User: The target is a bacterial cupin domain-containing protein.

Target sequence: MEAHTFELKTPYLKKGRSHKILAQTDLMNVAIKYYNEGGENTLHAHPTEDHVFIVLDGEATFYNKEGAATVVRKGQGILIPKKWYYWFQNTGGKPLIILRFGASRERGMIARTGTDGKPLSSRSAENKHVDAVPIEGSYWSL

Starting nanobody, numbered sequentially: DVQLQESGGGLVQAGGSLRLSCAASGSLSSMNIVGWWRQAPGKEREFVARIFKDGSTDLADSVKGRFTISIDSAENTLALQMNRLKPEDTAVYYCFAINKRRYWGQGTQVTVSS

Here is the predicted structure of the unmutated complex.
């Protein structure tokens, strides 16, 4: 495994959301995510992986299992420990650009669980998948 | 699909008050967030005020102390009370509601004359 660089850059979208892995090892990953509308996950937890989200542009509201809201704005972040139930959505008036860091001591077989404690696929009906429609030649960057 | 309809906009002199109302075809109290955004000519849409499902509120700094947001659950309406209006409050005001989807009203014009 060699060191490599990446850019904080992602296409603007007409609709949908995107998820691009920027860096990954057996223990951690970094992704840049774009949310305009649609494609929100349902309430879920990660059995073995801690997450940190950092809002690069726009605004996200995170909800816990009880429905309590936490607003995270540009330049702010939130730690989501493993086994902590959450979901979030774009609550700003512009595209949400958010970094996600994931870290685990071990790669588990189950990436996420629903509130019933059962495995929840990222492609299940509960996690709506919306294809990204990029705007040609238009990119968000720092 | 939720439909939102604003009313109560109009022309008012600086220092005056205006009350906007938003009627919804679905339950506002069941939404994660309900609120108001505004857009002045030639500017981007900006946040004004919102209510979260737990009843807490958030207001833009530019309107704190002057605007009040509330839900009437019995009438299923969202209100924005605007006091001590300034010319810079002139804008189209949009009601919005957010669940898994984002819903917008058509907007109502507020014009504050000096």
């Amino acid at each position: 495994m060699e060191a490599h660089t990446f850019e904080l850059k992602t296409p603007y979208l007409k609709k949908g959301r995107s998820h691009k892995i920027l860096a990954q090892t057996d223990l951690m990953n970094v992704a840049i995510k774009y949310y305009n509308e649609g494609g929100e996950n349902t309430l879920h937890a990660h059995p073995t992986e801690d997450h940190v989200f950092i809002v690069l542009d726009g605004e996200a509201t995170f909800y816990n299992k009880e429905g309590a809201a936490t607003v995270v704005r540009k330049g702010q972040g939130i730690l989501i420990p493993k086994k902590w139930y959450y979901w979030f959505q774009n609550t700003g008036g512009k595209p949400l650009i958010i970094l996600r860091f994931g870290a685990s001591r071990e790669r588990g077989m189950i990436a996420r669980t629903g509130t019933d404690g059962k495995p929840l696929s990222s492609r299940s009906a509960e996690n709506k998948h919306v294809d990204a429609v990029p705007i040609e030649g238009s990119y968000w960057s720092l | 699909d939720v439909q939102l309809q604003e009313s109560g906009g109009g022309l008012v002199q600086a220092g005056g008050s205006l009350r906007l109302s938003c009627a919804a075809s679905g339950s506002l109290s069941s939404m994660n967030i309900v609120g108001w955004w505004r857009q002045a000519p030639g500017k981007e849409r900006e946040f004004v005020a919102r209510i979260f499902k737990d009843g807490s509120t958030d207001l833009a700094d530019s309107v704190k102390g002057r605007f009040t947001i509330s839900i009437d659950s019995a009438e299923n309406t969202l209100a924005l009370q605007m006091n001590r209006l300034k010319p810079e409050d002139t804008a189209v005001y949009y009601c919005f509601a957010i669940n898994k989807r984002r819903y917008w009203g058509q907007g109502t014009q507020v014009t504050v004359s000096s």

Reply: All structures and effects here are computed, and none is confirmed by experiment.

User: The binder's CDR3 residue Arg102 hydrogen-bonds to target Asn90 and Gly92. Is R102N worth keeping?

Reply: No, predicted binding declines. The mutant's placement is uncertain, but asparagine may be too short to make those bonds.

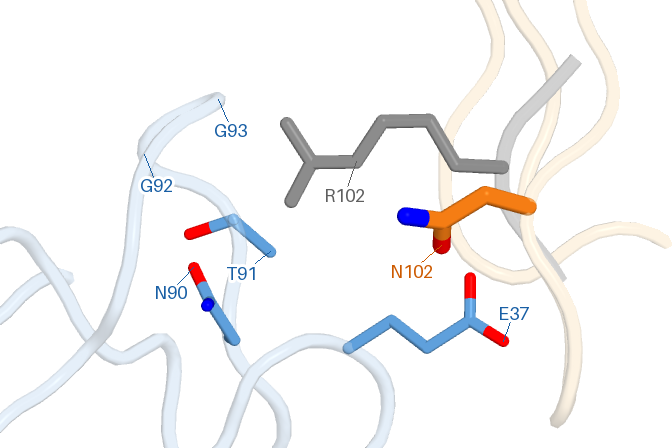
R102N near target Asn90 and Gly92, with the old side chain gray, the new one orange and target residues blue. In every panel, a dashed line is a polar contact in that particular model; the description keeps to bonds found in a majority of the models.

User: Binder Ile33 touches target Thr91, Arg50 pairs with target Glu59, and Phe52 covers target Ala69 and Val71. Is the I33D, R50I, F52M mutant predicted to bind better?

Reply: No, far worse, with no reliable pose. Losing a salt bridge and an aromatic ring could both hurt, but their effects are inseparable.

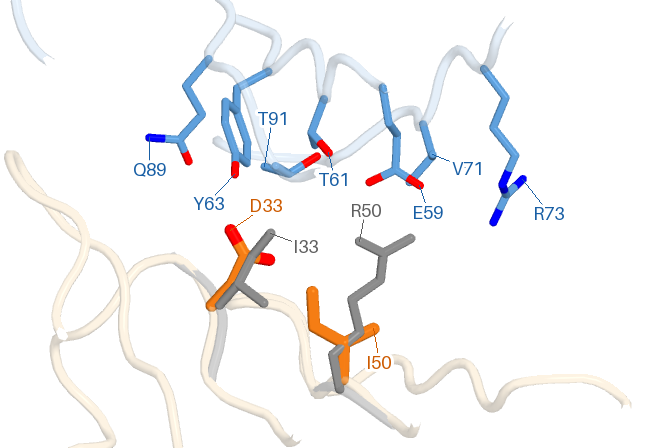
I33D and R50I overlaid on the reference pose, near target Glu59 and Thr91.

User: Binder Asn32 meets target Tyr63 and Trp87, Ile98 touches target Thr91, and Asn99's backbone bonds to target Gln89. Tighter or looser after N32S, I98N and N99G?

Reply: Looser, as modelled, and the pose is doubtful. Smaller or more polar side chains may fit this surface less snugly.

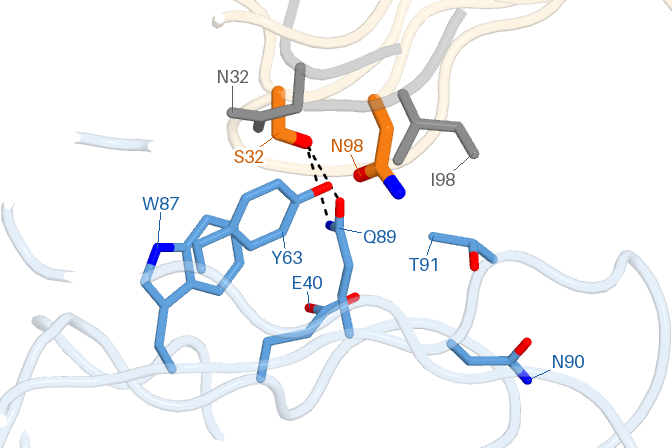
N32S and I98N near target Tyr63, Trp87 and Thr91.

User: Binder Asp58 forms a salt bridge with target Arg73. Will D58E, with R102S replacing the hydrogen-bonding arginine, engage the target more strongly?

Reply: No, much less strongly in the prediction, without a dependable pose. Serine probably lacks arginine's reach, though D58E may contribute.

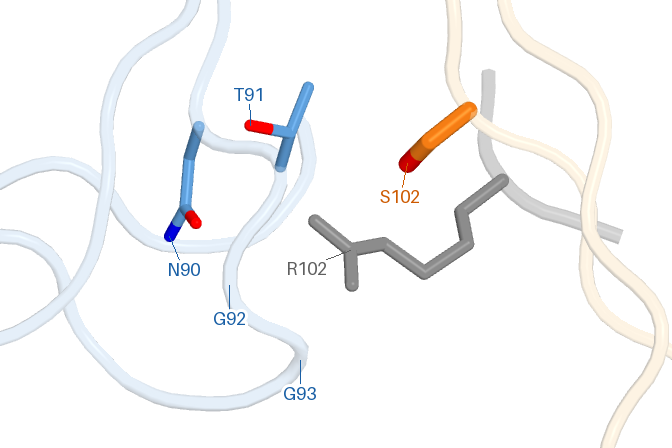
R102S near target Asn90 and Gly92.

User: Binder Asp54, in CDR2, grazes target Ala69. Is binding worse or better with D54Q, plus N32D and N99L at the asparagines by target Trp87 and Gln89?

Reply: Better, by prediction, so this becomes the reference. Gln54 reaches target Glu66 and Gly67, bonding to Glu66's backbone, and binder Arg50 gains a bond to target Thr91's backbone. Asp32 stays against Trp87, while Leu99 makes no lasting contact. Glutamine's reach may help, but no mutation is isolated.

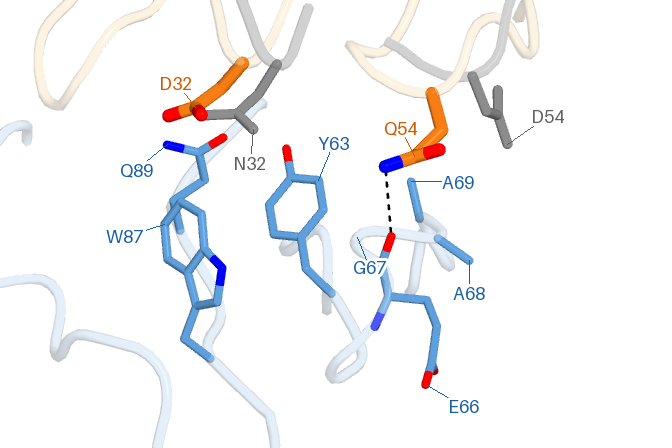
N32D and D54Q near target Glu66, Gly67 and Trp87.

User: Binder Arg101 brushes target Glu37, which Arg102 touches alongside its hydrogen bonds. Are R101G and R102W worth adopting?

Reply: Yes, predicted binding improves, and both enter the reference. Gly101 still only brushes Glu37. Trp102 spreads across target Asn36, Glu37, Asn90, Gly93 and Lys94, with backbone hydrogen bonds involving Glu37 and Asn90. Its broad ring plausibly suits these loops, though glycine may share the credit.

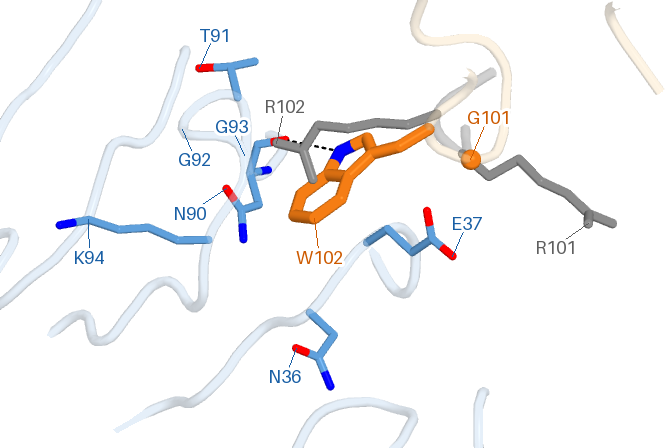
R101G and R102W near target Glu37, Asn90 and Lys94.

User: Binder Lys100 rests against target Lys128. Is K100R predicted to bind better?

Reply: No, comparably, so Lys100 stays. Arginine only skims Lys128, and binder Trp37 loses target Gly93. Keeping the same charge at a marginal contact probably changes little.

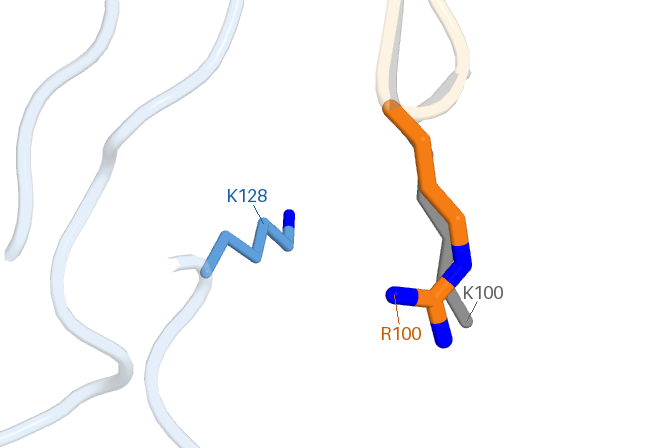
K100R beside target Lys128.

User: Binder Asp32 touches target Trp87 and now hydrogen-bonds to Gln89. Tighter or looser with D32N, plus K100D by target Lys128 and W102Y on the loops?

Reply: Much looser, the prediction says. Asn32 loses the Gln89 bond, Asp100 lies loosely by target Gly38 and acidic Glu40, and Tyr102 gives up target Asn36 and Lys94. Any of these could matter.

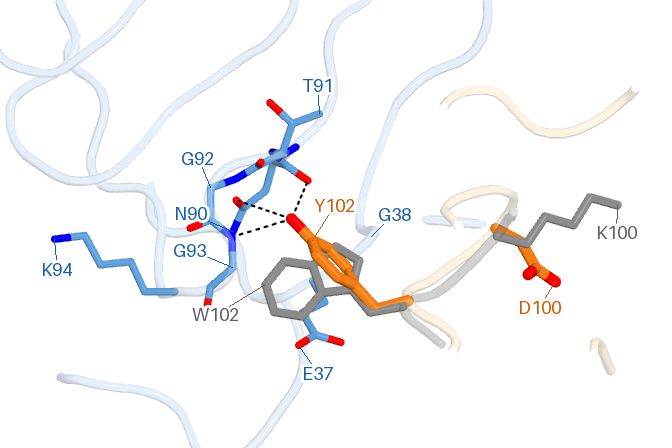
W102Y and K100D near target Glu37, Gly38 and Asn90.

User: Will W102Y alone, replacing the ring that spans the target loops, strengthen engagement?

Reply: No, modelled binding is much weaker. Tyrosine makes additional hydrogen bonds to target Asn90 and Thr91 but misses Asn36 and Lys94. Coverage seems to matter more here than extra polar bonds.

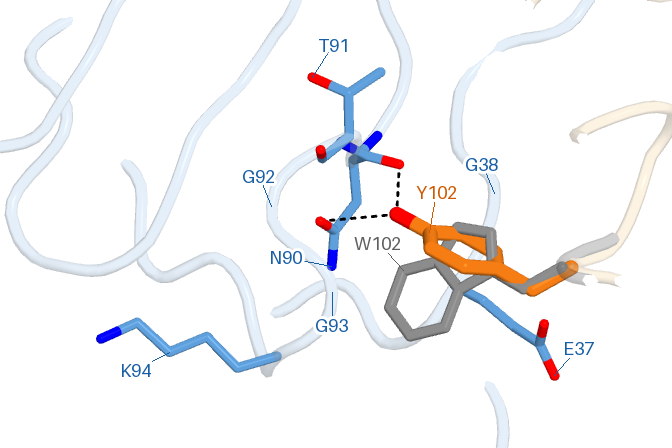
W102Y near target Glu37, Asn90 and Thr91.

User: Binder Gly101 has just a glancing contact with target Glu37. Worse or better with G101P?

Reply: Predicted worse. Proline keeps that contact, but binder Trp102 loses target Asn36 and binder Phe52 loses target Val71. A stiffer backbone may shift how the nanobody sits.

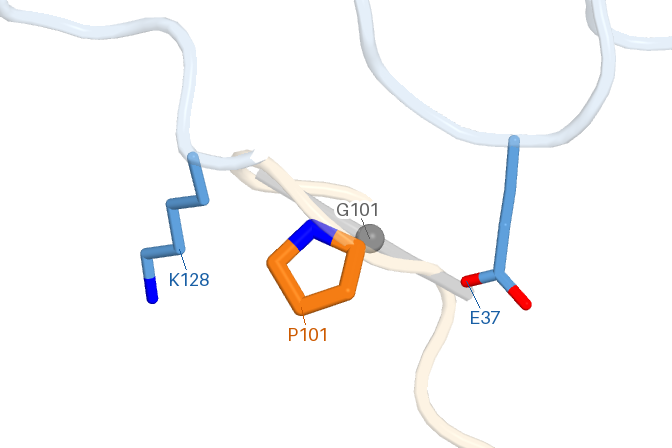
G101P near target Glu37 and Lys128.

User: Binder Arg50 pairs with target Glu59 and, like binder Ile98, contacts target Thr91. Would R50F with I98H be worth keeping?

Reply: No, predicted binding falls sharply, and the pose is unresolved. Phenylalanine cannot form the salt bridge, and histidine may fit poorly.

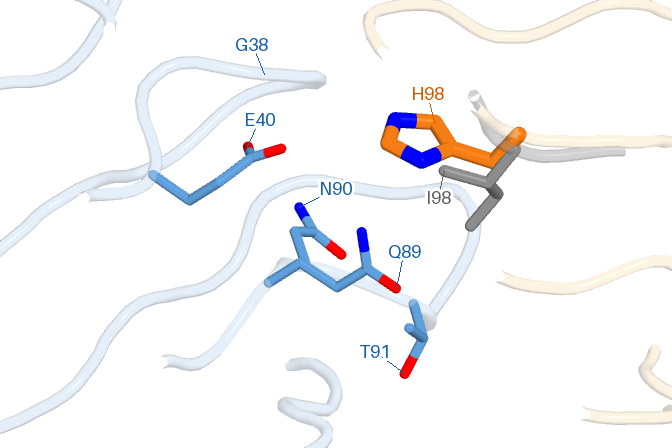
I98H overlaid on the reference pose, near target Gln89 and Thr91.

User: Binder Asp32 lies against target Trp87 and bonds to Gln89. Is D32L the better predicted binder?

Reply: No, far worse. Leucine keeps Trp87 but cannot bond to Gln89, a likely cause. Elsewhere, binder Trp102 gains target Thr91, but contacts with target Asn36, Thr61 and Gly67 disappear.

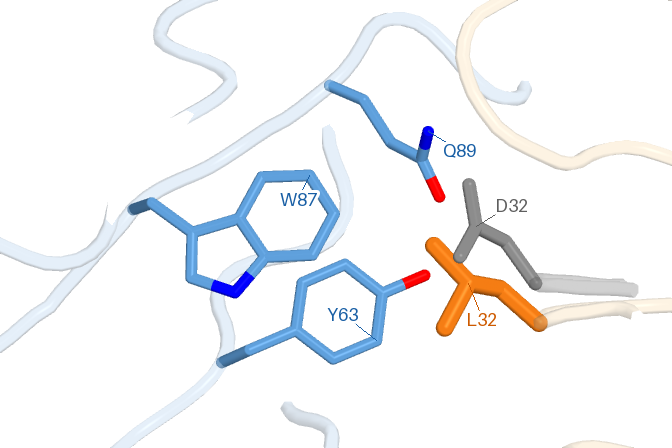
D32L near target Trp87 and Gln89.

User: Tighter or looser after D32K and R50S, which replace the binder's partners for target Gln89 and Glu59?

Reply: Far looser by prediction, with no trustworthy placement. Lysine cannot accept a hydrogen bond as aspartate does, and serine forfeits the salt bridge, so either may be responsible.

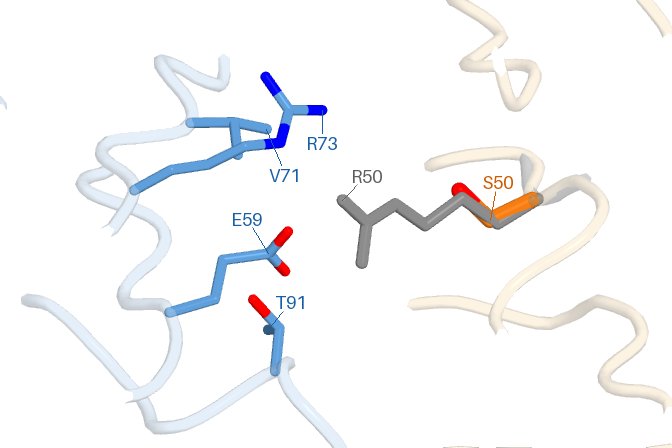
R50S overlaid on the reference pose, near target Glu59 and Arg73.

User: Binder Gln54, Asp58 and Ile98 meet target Gly67, Arg73 and Thr91, respectively. Will Q54M, D58W and I98Y engage more strongly?

Reply: No, far less strongly in the model, which settles on no clear pose. The Arg73 charge pairing is impossible, and the bulky rings may crowd the interface.

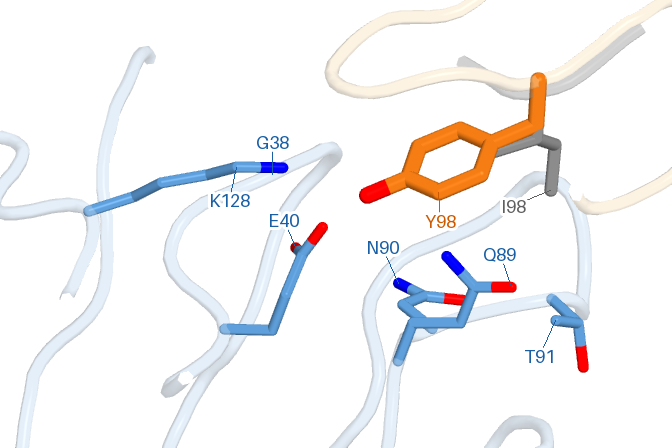
I98Y overlaid on the reference pose, near target Gln89 and Thr91.

User: Binder Ile33, in CDR1, leans on target Thr91. Worse or better with I33S?

Reply: Predicted better, making this the reference. Serine has no consistent target contact, and binder Trp37 loses target Gly93, so the contacts don't explain the gain.

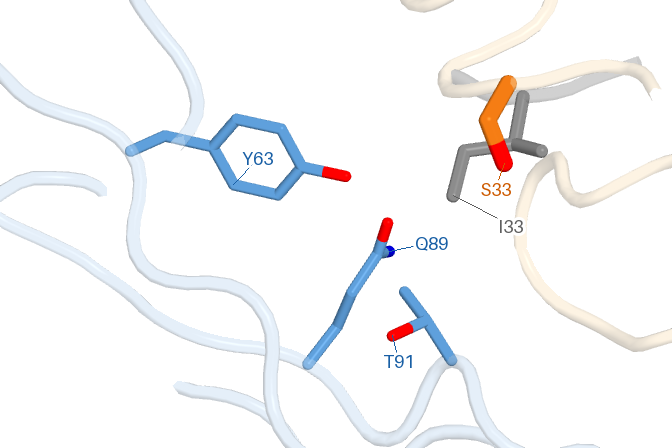
I33S near target Tyr63, Gln89 and Thr91.

User: Binder Asp32 still contacts target Trp87 and Gln89 but sits near the like charge of target Glu40. Is D32L worth adopting in this reference?

Reply: No, predicted binding declines. Leucine only grazes target Tyr63, Trp87 and Gln89. The hydrogen bond apparently outweighs any repulsion.

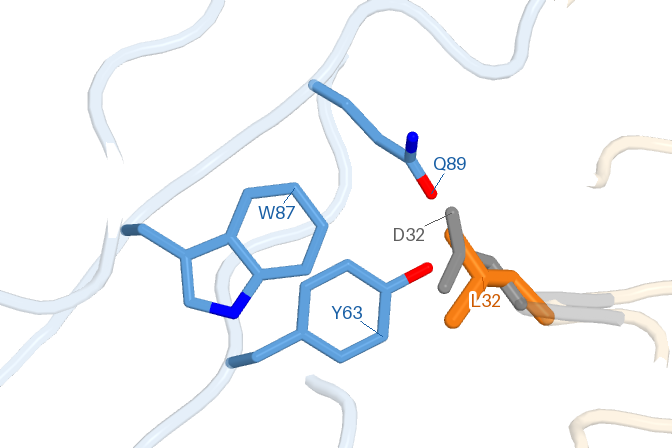
D32L near target Tyr63, Trp87 and Gln89.

User: Binder Phe52 covers target Thr61, Tyr63, Ala69 and Val71. Is F52Y predicted to bind better?

Reply: No, worse. Tyrosine loses Val71 and keeps the rest. Its hydroxyl may sit badly on this largely nonpolar strand surface.

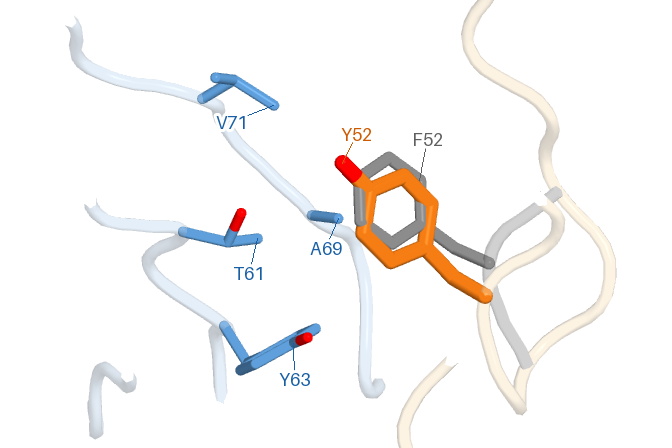
F52Y near target Thr61, Tyr63, Ala69 and Val71.

User: Tighter or looser with D32F, D58E and W102F, at the binder's contacts with target Gln89, Arg73 and the loops?

Reply: Much looser, as computed. Glu58 preserves the salt bridge, but Phe32 touches Gln89 without hydrogen-bonding, and Phe102 loses target Asn36, Lys94 and the backbone bonds. Those losses probably combine.

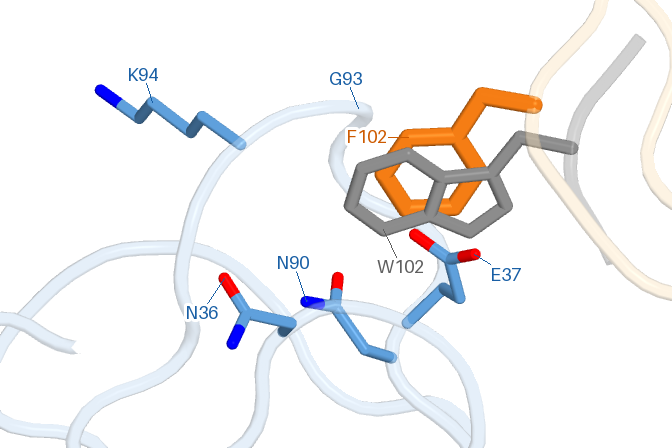
W102F near target Asn36, Glu37, Asn90 and Lys94.

User: Which design is best overall, and what does this target want?

Reply: The best carries N32D, I33S, D54Q, N99L, R101G and R102W. It is predicted to bind far better than the start, with a confidently modelled interface.

Final sequence: DVQLQESGGGLVQAGGSLRLSCAASGSLSSMDSVGWWRQAPGKEREFVARIFKQGSTDLADSVKGRFTISIDSAENTLALQMNRLKPEDTAVYYCFAILKGWYWGQGTQVTVSS

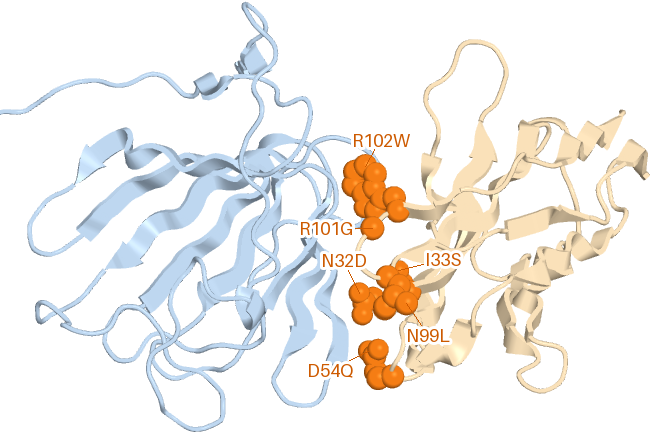
The final complex, with the target pale blue, the binder pale orange and the changed side chains as orange spheres.

The predictions favor tryptophan at binder position 102, spanning the target loops from Asn36 and Glu37 to Gly93 and Lys94, with flexible Gly101 beside it. On the target's strands, they favor binder Asp32 bonding to Gln89 beside Trp87, and binder Phe52 covering Thr61, Tyr63, Ala69 and Val71. Serine is preferred to isoleucine at binder position 33.

Binder Arg50, Asp58 and framework Glu44 supply opposite charges to target Glu59, Arg73 and Lys94, while binder Gln54 and Ile98 touch target Gly67 and Thr91. None of these is tested alone, so their importance is less certain.

On the binder, the predictions argue against smaller rings at 102, proline at 101, nonpolar side chains at 32, a hydroxyl on the ring at 52 and, more tentatively, giving up the salt bridges.